The target was antibiotic biosynthesis monooxygenase from Actinomycetes.

Its sequence: MFAVTRLRVPEDDVPAFTAAVDALLAALAARPGHRGGDVGRCVDDPALWALVTRWDGVGAYRRALSAAEVKIAGAPVWVHALDEPGVYDPI

The starting nanobody, numbered sequentially along the chain: QVQLVESGGGLVQAGDSLRVSCAGSGFTFSNSYMGWFRQAPGKEREFVASITNTGVPAYADSVRGRFTISRDNAESMMYLQMNSLKPEDTAVYYCAALVIERIGGGYRRVTDYWGQGTQVTVSS

This is the structural model for those sequences.
């Protein structure tokens, strides 16, 4: 499965955001069932970002989000997240 | 040896303020992300607040506007100022540190460390 989190990040917050997302990707990569991750800035809207992660299953993703290290690293990232569904089953 | 030691807990009344502290040693404090978690009796440990190595805070919805996290990297200290305390804030408060190391080849190691906790009790 894969998870997509879109985020709206004001320009003044970008240095702190990019450092925090690097820490978050490192914390997620250490979790069981992690298969990959990437973050990108939207070409057509520079305030819009996407975080994409791949997992063995929804359970692995949800367990990773519950880990304390992921909560610490993720908190400065998730404050920018859009309120939308982000968990996808591949077809 | 990494150590995190909380202090400043106690018994207060609803509406009071209290500051808890965390002293860190055995790691490069200024390169860590830090956080506070709490655990009430019969409940799971929950996230309260975090602060990046450069001082950017984040808060759980239940404490936003009432609690302020801060850090003093020169003294290797982290603080949680808790204002307008409610009975629901009663818990053991834990300090946590997230240490990220570069280990070559572009890989990183992430390790979390925990204190023993300090009790905060808010009576009605």
């Amino acid at each position: 499965m894969f998870a997509v989190t879109r985020l709206r990040v004001p320009e003044d917050d970008v240095p702190a955001f990019t450092a925090a997302v690097d820490a978050l990707l490192a914390a997620l990569a250490a979790r069981p069932g992690h298969r990959g991750g990437d973050v990108g800035r939207c070409v057509d809207d520079p305030a819009l970002w996407a975080l994409v992660t791949r997992w063995d299953g929804v359970g692995a993703y949800r367990r990773a989000l519950s880990a304390a290290e992921v909560k610490i690293a993720g908190a400065p990232v998730w404050v920018h997240a859009l309120d939308e569904p982000g968990v996808y089953d591949p077809i | 040896q990494v150590q995190l030691v909380e202090s400043g807990g106690g018994l207060v009344q609803a509406g009071d303020s209290l500051r808890v502290s965390c002293a860190g040693s055995g790691f490069t404090f200024s390169n860590s992300y830090m956080g506070w978690f709490r655990q009430a009796p019969g409940k799971e440990r929950e996230f309260v607040a975090s602060i990046t190595n450069t001082g950017v805070p984040a808060y759980a919805d239940s404490v936003r506007g009432r609690f302020t996290i801060s850090r003093d990297n020169a003294e290797s200290m982290m603080y949680l100022q808790m204002n307008s305390l409610k009975p629901e804030d009663t818990a053991v408060y834990y300090c946590a540190a997230l240490v990220i190391e570069r280990i070559g080849g572009g890989y990183r190691r992430v390790t979390d460390y925990w204190g023993q906790g300090t009790q905060v009790t808010v009576s009605s």

Every structure and outcome here was predicted by computer, and none has been tested in the laboratory.

## Trial 1: position 110

We begin in the binder's CDR3, with tyrosine in place of Val110, which rested against Ala26 and Ala27 on a target helix. The mutation made predicted binding much weaker. No reliable pose emerged, so we can only infer that the aromatic ring was too large for the space.

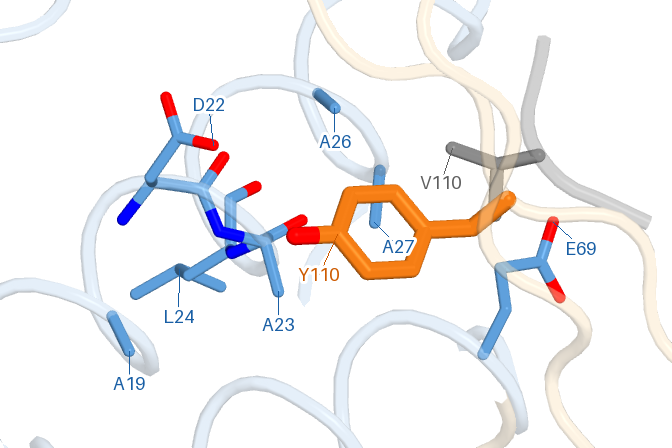
Tyrosine in place of Val110, laid onto the earlier pose near target Ala26 and Ala27, with the old side chain gray, the new one orange and target residues blue. Here and below, any dashes link polar atoms that lie close in one sampled model; only those that persist from model to model count as bonds in the text.

## Trial 2: position 108

Next came proline in place of Arg108, a CDR3 residue that formed a salt bridge with the target's Asp22, hydrogen-bonded to its backbone and lay against Ala26. Predicted recognition was far poorer than in the parent sequence, our best design so far. The complex could not be modelled confidently. Proline cannot pair with an acid, and it may also have distorted the loop.

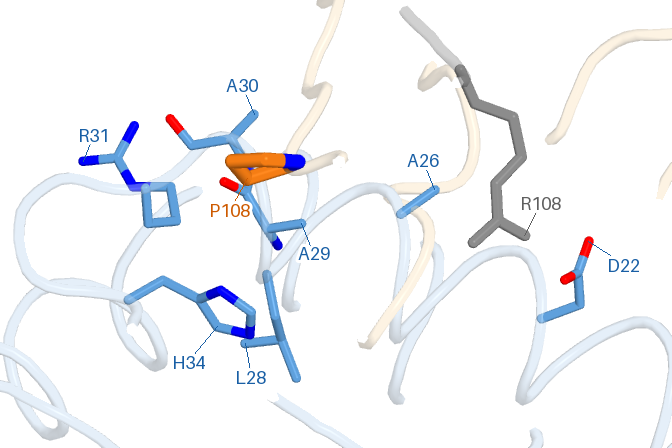
Proline in place of Arg108, overlaid on the earlier pose near target Asp22 and Ala26.

## Trial 3: position 96

Here we had lysine in place of Ala96, a CDR3 residue that only grazed the target's Ile72. Carrying lysine, the binder was severely impaired in predicted binding. Its placement was uncertain, but a long, charged side chain plausibly had no room beside that hydrophobic residue.

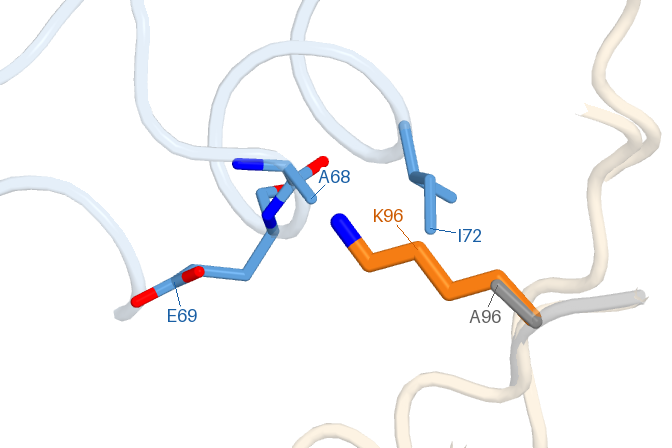
Lysine in place of Ala96, overlaid on the earlier pose near target Ala68, Glu69 and Ile72.

## Trial 4: position 54

In CDR2, this trial put isoleucine in place of Thr54, which had no consistent contact with the target. The computed verdict was a roughly equivalent binder. Isoleucine did reach the target's Ala16, but this contact apparently added little, and threonine stayed.

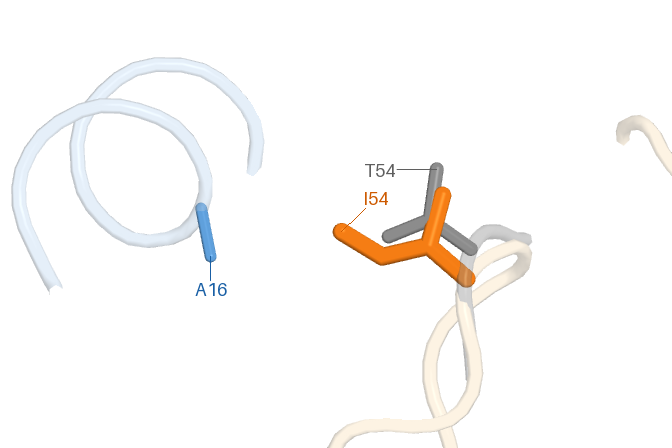
Isoleucine in place of Thr54, with target Ala16.

## Trial 5: position 112

Now consider serine in place of Asp112, whose negative charge in CDR3 sat close to that of the target's Glu69. The binder was now expected to bind much more readily. Serine hydrogen-bonded to Glu69 and nestled against it, while the binder's Val110 gained contact with Glu69 and its Tyr33 with Ile72. Exchanging repulsion for a hydrogen bond was the likely reason, and this variant became the parent sequence.

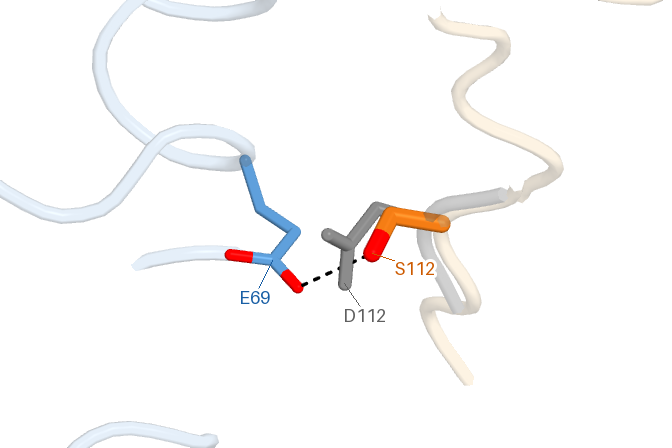
Serine in place of Asp112, with target Glu69.

## Trial 6: position 33

In CDR1 we had isoleucine in place of Tyr33, whose ring lay across the target's Ala20, Ala23, Ile72 and Ala73. This made predicted binding stronger. Isoleucine itself touched less, mainly Ile72, but the binder's Ser50 gained a hydrogen bond to the Ile72 backbone, its Ala58 reached Pro76, and its Ile100 reached Ala26. Perhaps the smaller hydrophobic side chain let its neighbours settle closer. Ile33 joined Ser112 in the parent sequence.

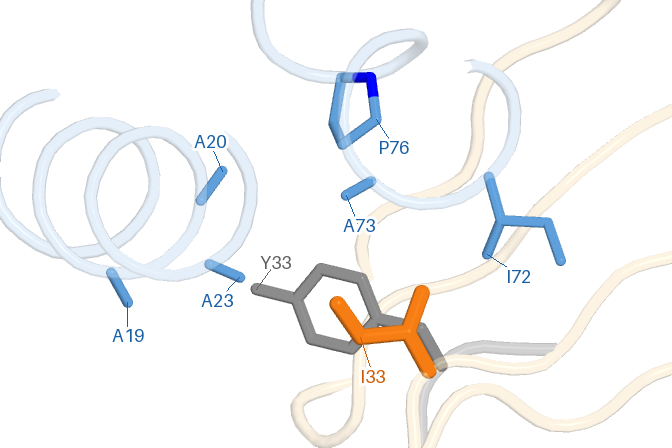
Isoleucine in place of Tyr33, with target Ala20, Ala23, Ile72 and Ala73.

## Trial 7: position 58

This trial put valine in place of Ala58, which sat in CDR2 against the target's Ala75 and Pro76. Modelled recognition fell far below that of the parent sequence. Valine touched Ala16 and Pro76 in a shifted pose. The binder's framework residues Phe37 and Phe47 found new partners, but Phe37 left Ala68 and Lys71, and Ile33 left Ile72. The added bulk seems to have pushed the binder out of register.

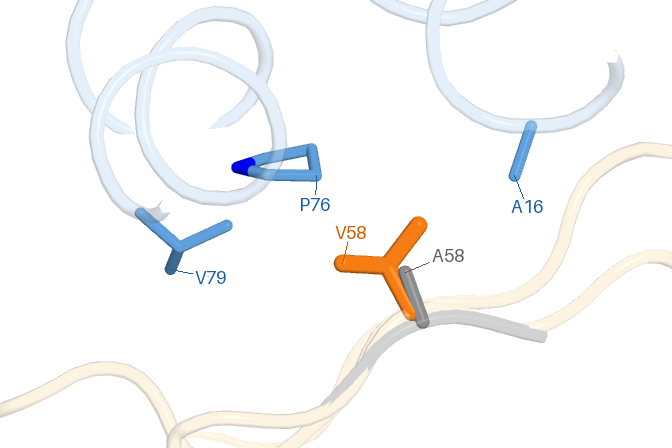
Valine in place of Ala58, with the old binder laid onto the new pose near target Ala16, Pro76 and Val79.

## Trial 8: position 58

At the same site, facing the target's Ala75 and Pro76, came isoleucine in place of Ala58. With it, the binder was greatly impaired in computed binding. Isoleucine met Ala16, Pro76 and Val79, but the pose slid again, separating the binder's Phe37 from Ala68 and both framework phenylalanines from Lys71. Local contacts apparently could not repay the lost framework packing.

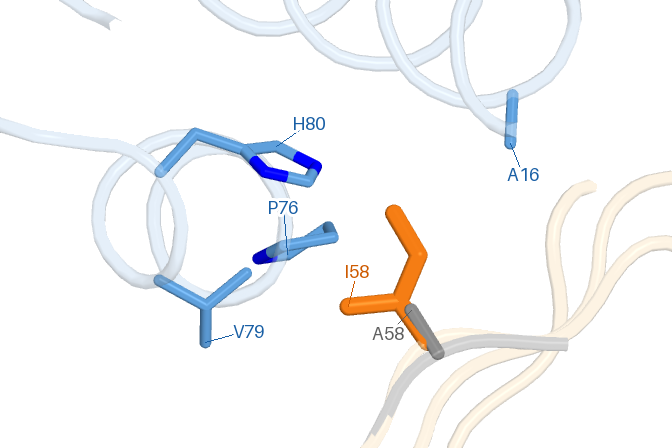
Isoleucine in place of Ala58, with the old binder laid onto the new pose near target Ala16, Pro76 and Val79.

## Trial 9: position 98

Back in CDR3, we had glutamate in place of Leu98, which packed against the target's Glu69, Ile72 and Ala73. The prediction was a far poorer binder, with no trustworthy pose. Glutamate would presumably have sacrificed hydrophobic packing while setting a negative charge beside Glu69.

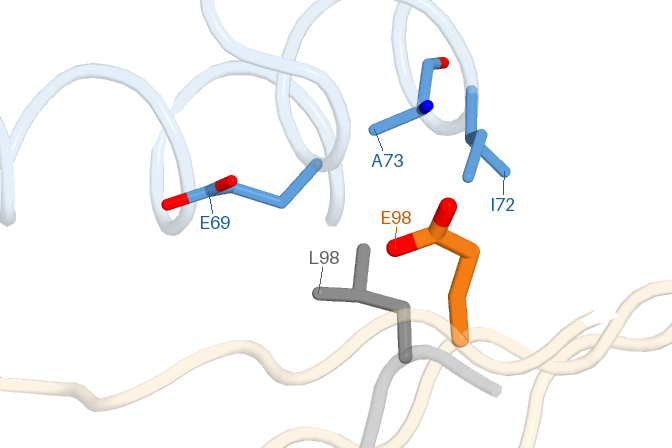
Glutamate in place of Leu98, with target Glu69, Ile72 and Ala73.

## Trial 10: position 110

Next was isoleucine in place of Val110, which by now touched the target's Ala26, Ala27, Ala30 and Glu69. The binder was predicted to bind much less readily. Isoleucine kept only Ala26 and Ala27, and the binder's Ile100 lost Ala26. Together with the tyrosine result, this suggested a space too tight for even one extra carbon.

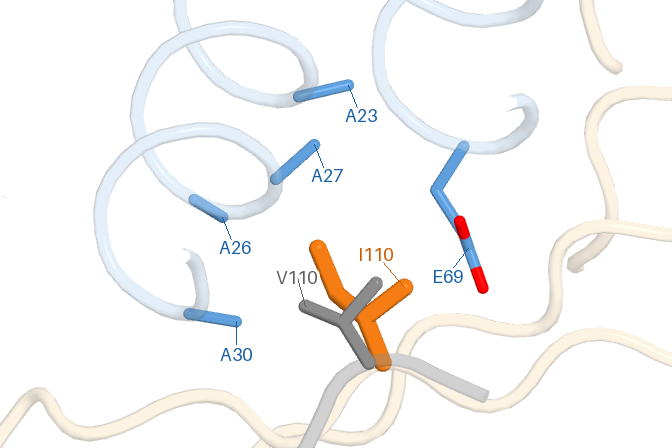
Isoleucine in place of Val110, with target Ala26, Ala27, Ala30 and Glu69.

## Trial 11: position 33

Here the mutation was glutamate in place of Ile33, the CDR1 residue resting on the target's Ile72. It weakened predicted binding sharply. Glutamate found no steady partner, the binder's Ser50 lost its hydrogen bond, and its Phe37 lost Lys71. Being smaller than tyrosine was evidently not enough, and this position probably needed to be hydrophobic too.

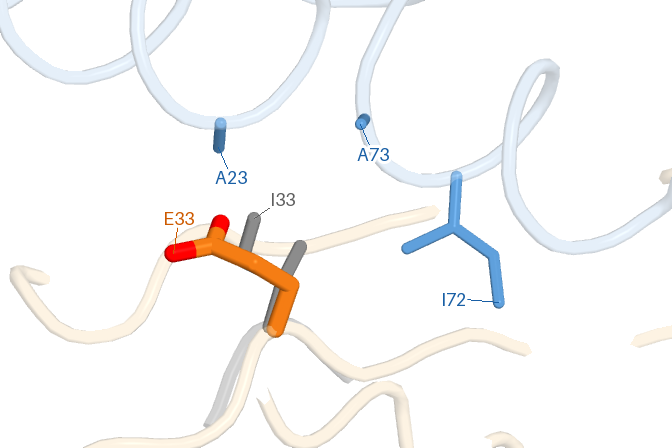
Glutamate in place of Ile33, with target Ala23, Ile72 and Ala73.

## Trial 12: position 58

We then had tryptophan in place of Ala58, the CDR2 neighbour of the target's Ala75 and Pro76. In this variant, computed recognition was far poorer than in the parent sequence. The ring reached Ala75, Trp78 and Val79, and the binder's Arg108 gained packing against Asp22, but Ser50 lost its hydrogen bond to Ile72. Again, bulk here seemed to disturb the fit nearby.

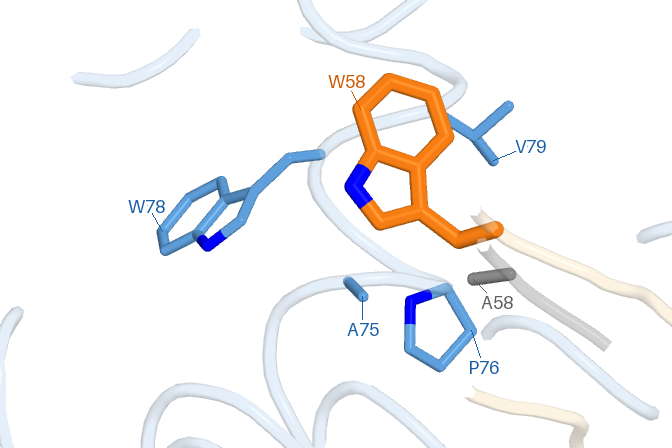
Tryptophan in place of Ala58, with target Ala75, Pro76, Trp78 and Val79.

## Trial 13: position 98

This trial put lysine in place of Leu98, in CDR3 against the target's Glu69, Ile72 and Ala73. Carrying it, the binder was heavily impaired in modelled binding. It adopted a different pose, with lysine touching and hydrogen-bonding to the target's Ala29 and His34. Despite the nearby Glu69, the original site seemed to suit a positive charge no better than a negative one.

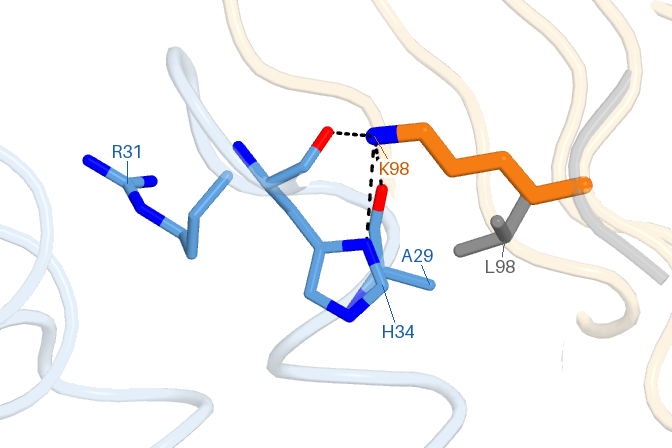
Lysine in place of Leu98, with the old binder laid onto the new pose near target Ala29 and His34.

## Trial 14: position 98

Facing the same target residues, Glu69, Ile72 and Ala73, came methionine in place of Leu98. The computed verdict was a much weaker binder. Methionine touched Ala23, Glu69 and Ala73 but missed Ile72, while the binder's Phe47 lost Lys71 and its Ile100 lost Ala26. Leucine's branched shape therefore probably mattered alongside its hydrophobicity.

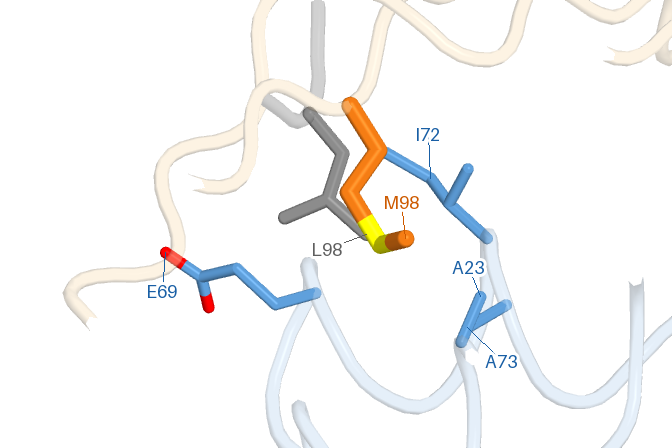
Methionine in place of Leu98, with target Ala23, Glu69, Ile72 and Ala73.

## Trial 15: position 58

Now take glycine in place of Ala58, whose methyl group met the target's Ala75 and Pro76. The binder was expected to bind more readily. Glycine only brushed those residues, and no new contact explained the gain, though relief of crowding would fit the results with larger side chains. Gly58 was carried into the parent sequence.

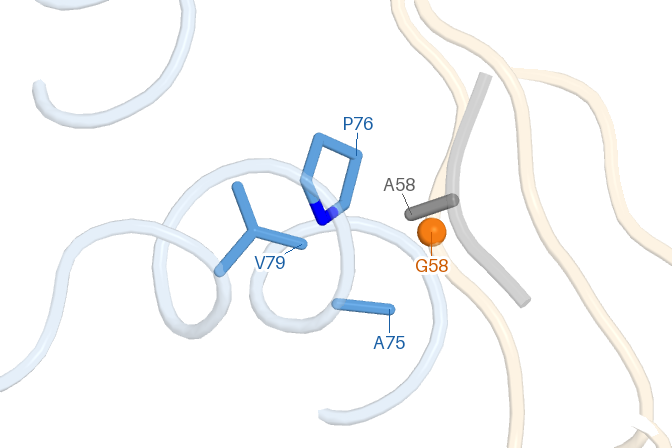
Glycine in place of Ala58, with target Ala75, Pro76 and Val79.

## Trial 16: position 50

Also in CDR2, we had tyrosine in place of Ser50, which touched the target's Ile72 and hydrogen-bonded to its backbone. This made predicted binding far weaker. No dependable pose was found. The ring likely could not fit where the small serine had approached the helix.

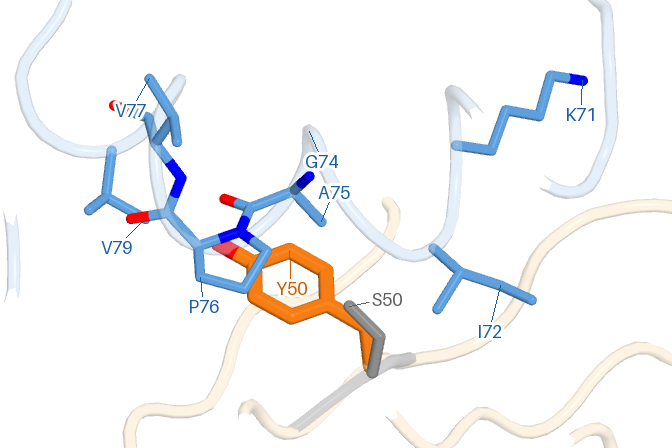
Tyrosine in place of Ser50, overlaid on the earlier pose near target Lys71, Ile72, Ala75 and Pro76.

## Trial 17: position 50

Then came glycine in place of Ser50, the hydrogen-bond partner of the target's Ile72 backbone. Predicted recognition was much poorer than in the parent sequence. Glycine made no lasting contact, and although the binder's Val56 reached Ala16, its Ile33 lost Ala73 and its Val110 lost Ala27. This position seemed to need a hydroxyl as well as a small size.

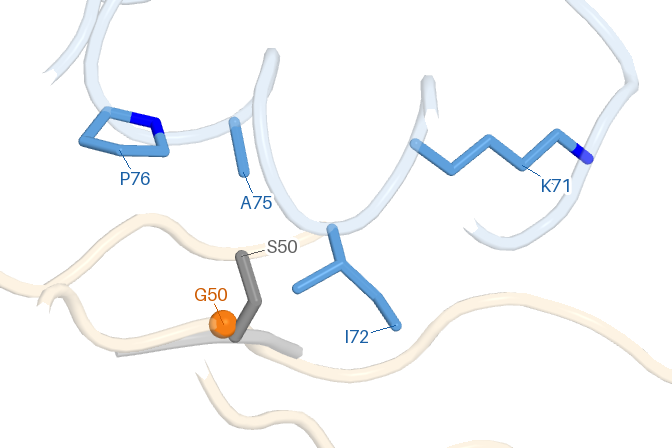
Glycine in place of Ser50, with target Lys71, Ile72, Ala75 and Pro76.

## Trial 18: position 58

Here we had asparagine in place of Gly58, which lay just within reach of the target's Ala75 and Pro76. With asparagine, the binder was badly impaired in predicted binding, and its pose was unresolved. Since larger polar and hydrophobic residues had both fared poorly here, size was the likeliest cause.

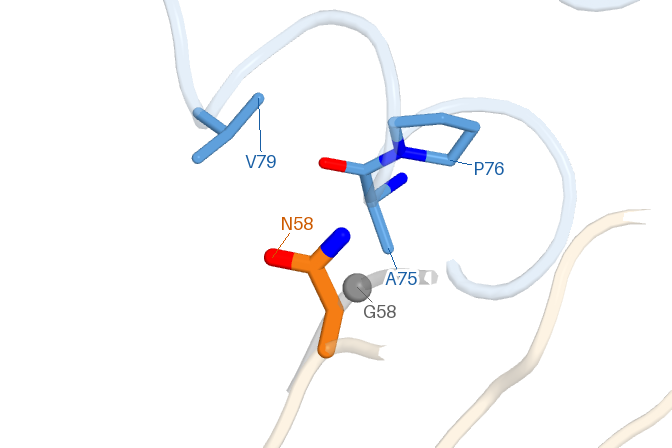
Asparagine in place of Gly58, with target Ala75, Pro76 and Val79.

## The design and its target

The best design overall came from trial 15, with serine in place of Asp112, isoleucine in place of Tyr33 and glycine in place of Ala58. Its interface was modelled confidently, and its predicted binding was far better than at the start.

Its sequence: QVQLVESGGGLVQAGDSLRVSCAGSGFTFSNSIMGWFRQAPGKEREFVASITNTGVPGYADSVRGRFTISRDNAESMMYLQMNSLKPEDTAVYYCAALVIERIGGGYRRVTSYWGQGTQVTVSS

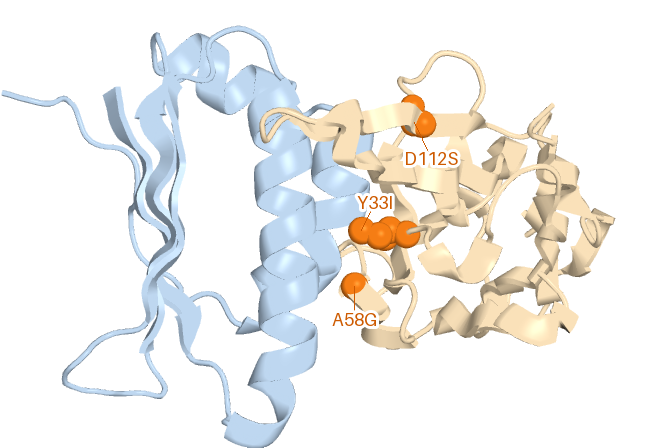
The whole final complex, with the target pale blue, the binder pale orange and the side chains that differ from the start as orange spheres.

So what did this target want? The predictions favored a close fit to its alanine-rich helices. Around the target's Ile72, that meant branched hydrophobic residues, the binder's Ile33 and Leu98, with the small hydroxyl of Ser50 reaching the backbone. Along the stretch from the target's Asp22 to Ala30, it meant Arg108 for the salt bridge and a compact Val110. Facing Glu69, a neutral hydrogen-bonding Ser112 was preferred, and facing Ala75 and Pro76, glycine at position 58. The binder's Phe37, Phe47, Thr52, Ile100 and Trp114 also packed against the target, though they were never varied.

The predictions argued against a negative charge near the target's Glu69, against the charged residues tried at binder positions 33, 96 and 98, and against extra bulk at 50, 58 and 110. On this surface, a new contact was worth little if it unsettled those already in place.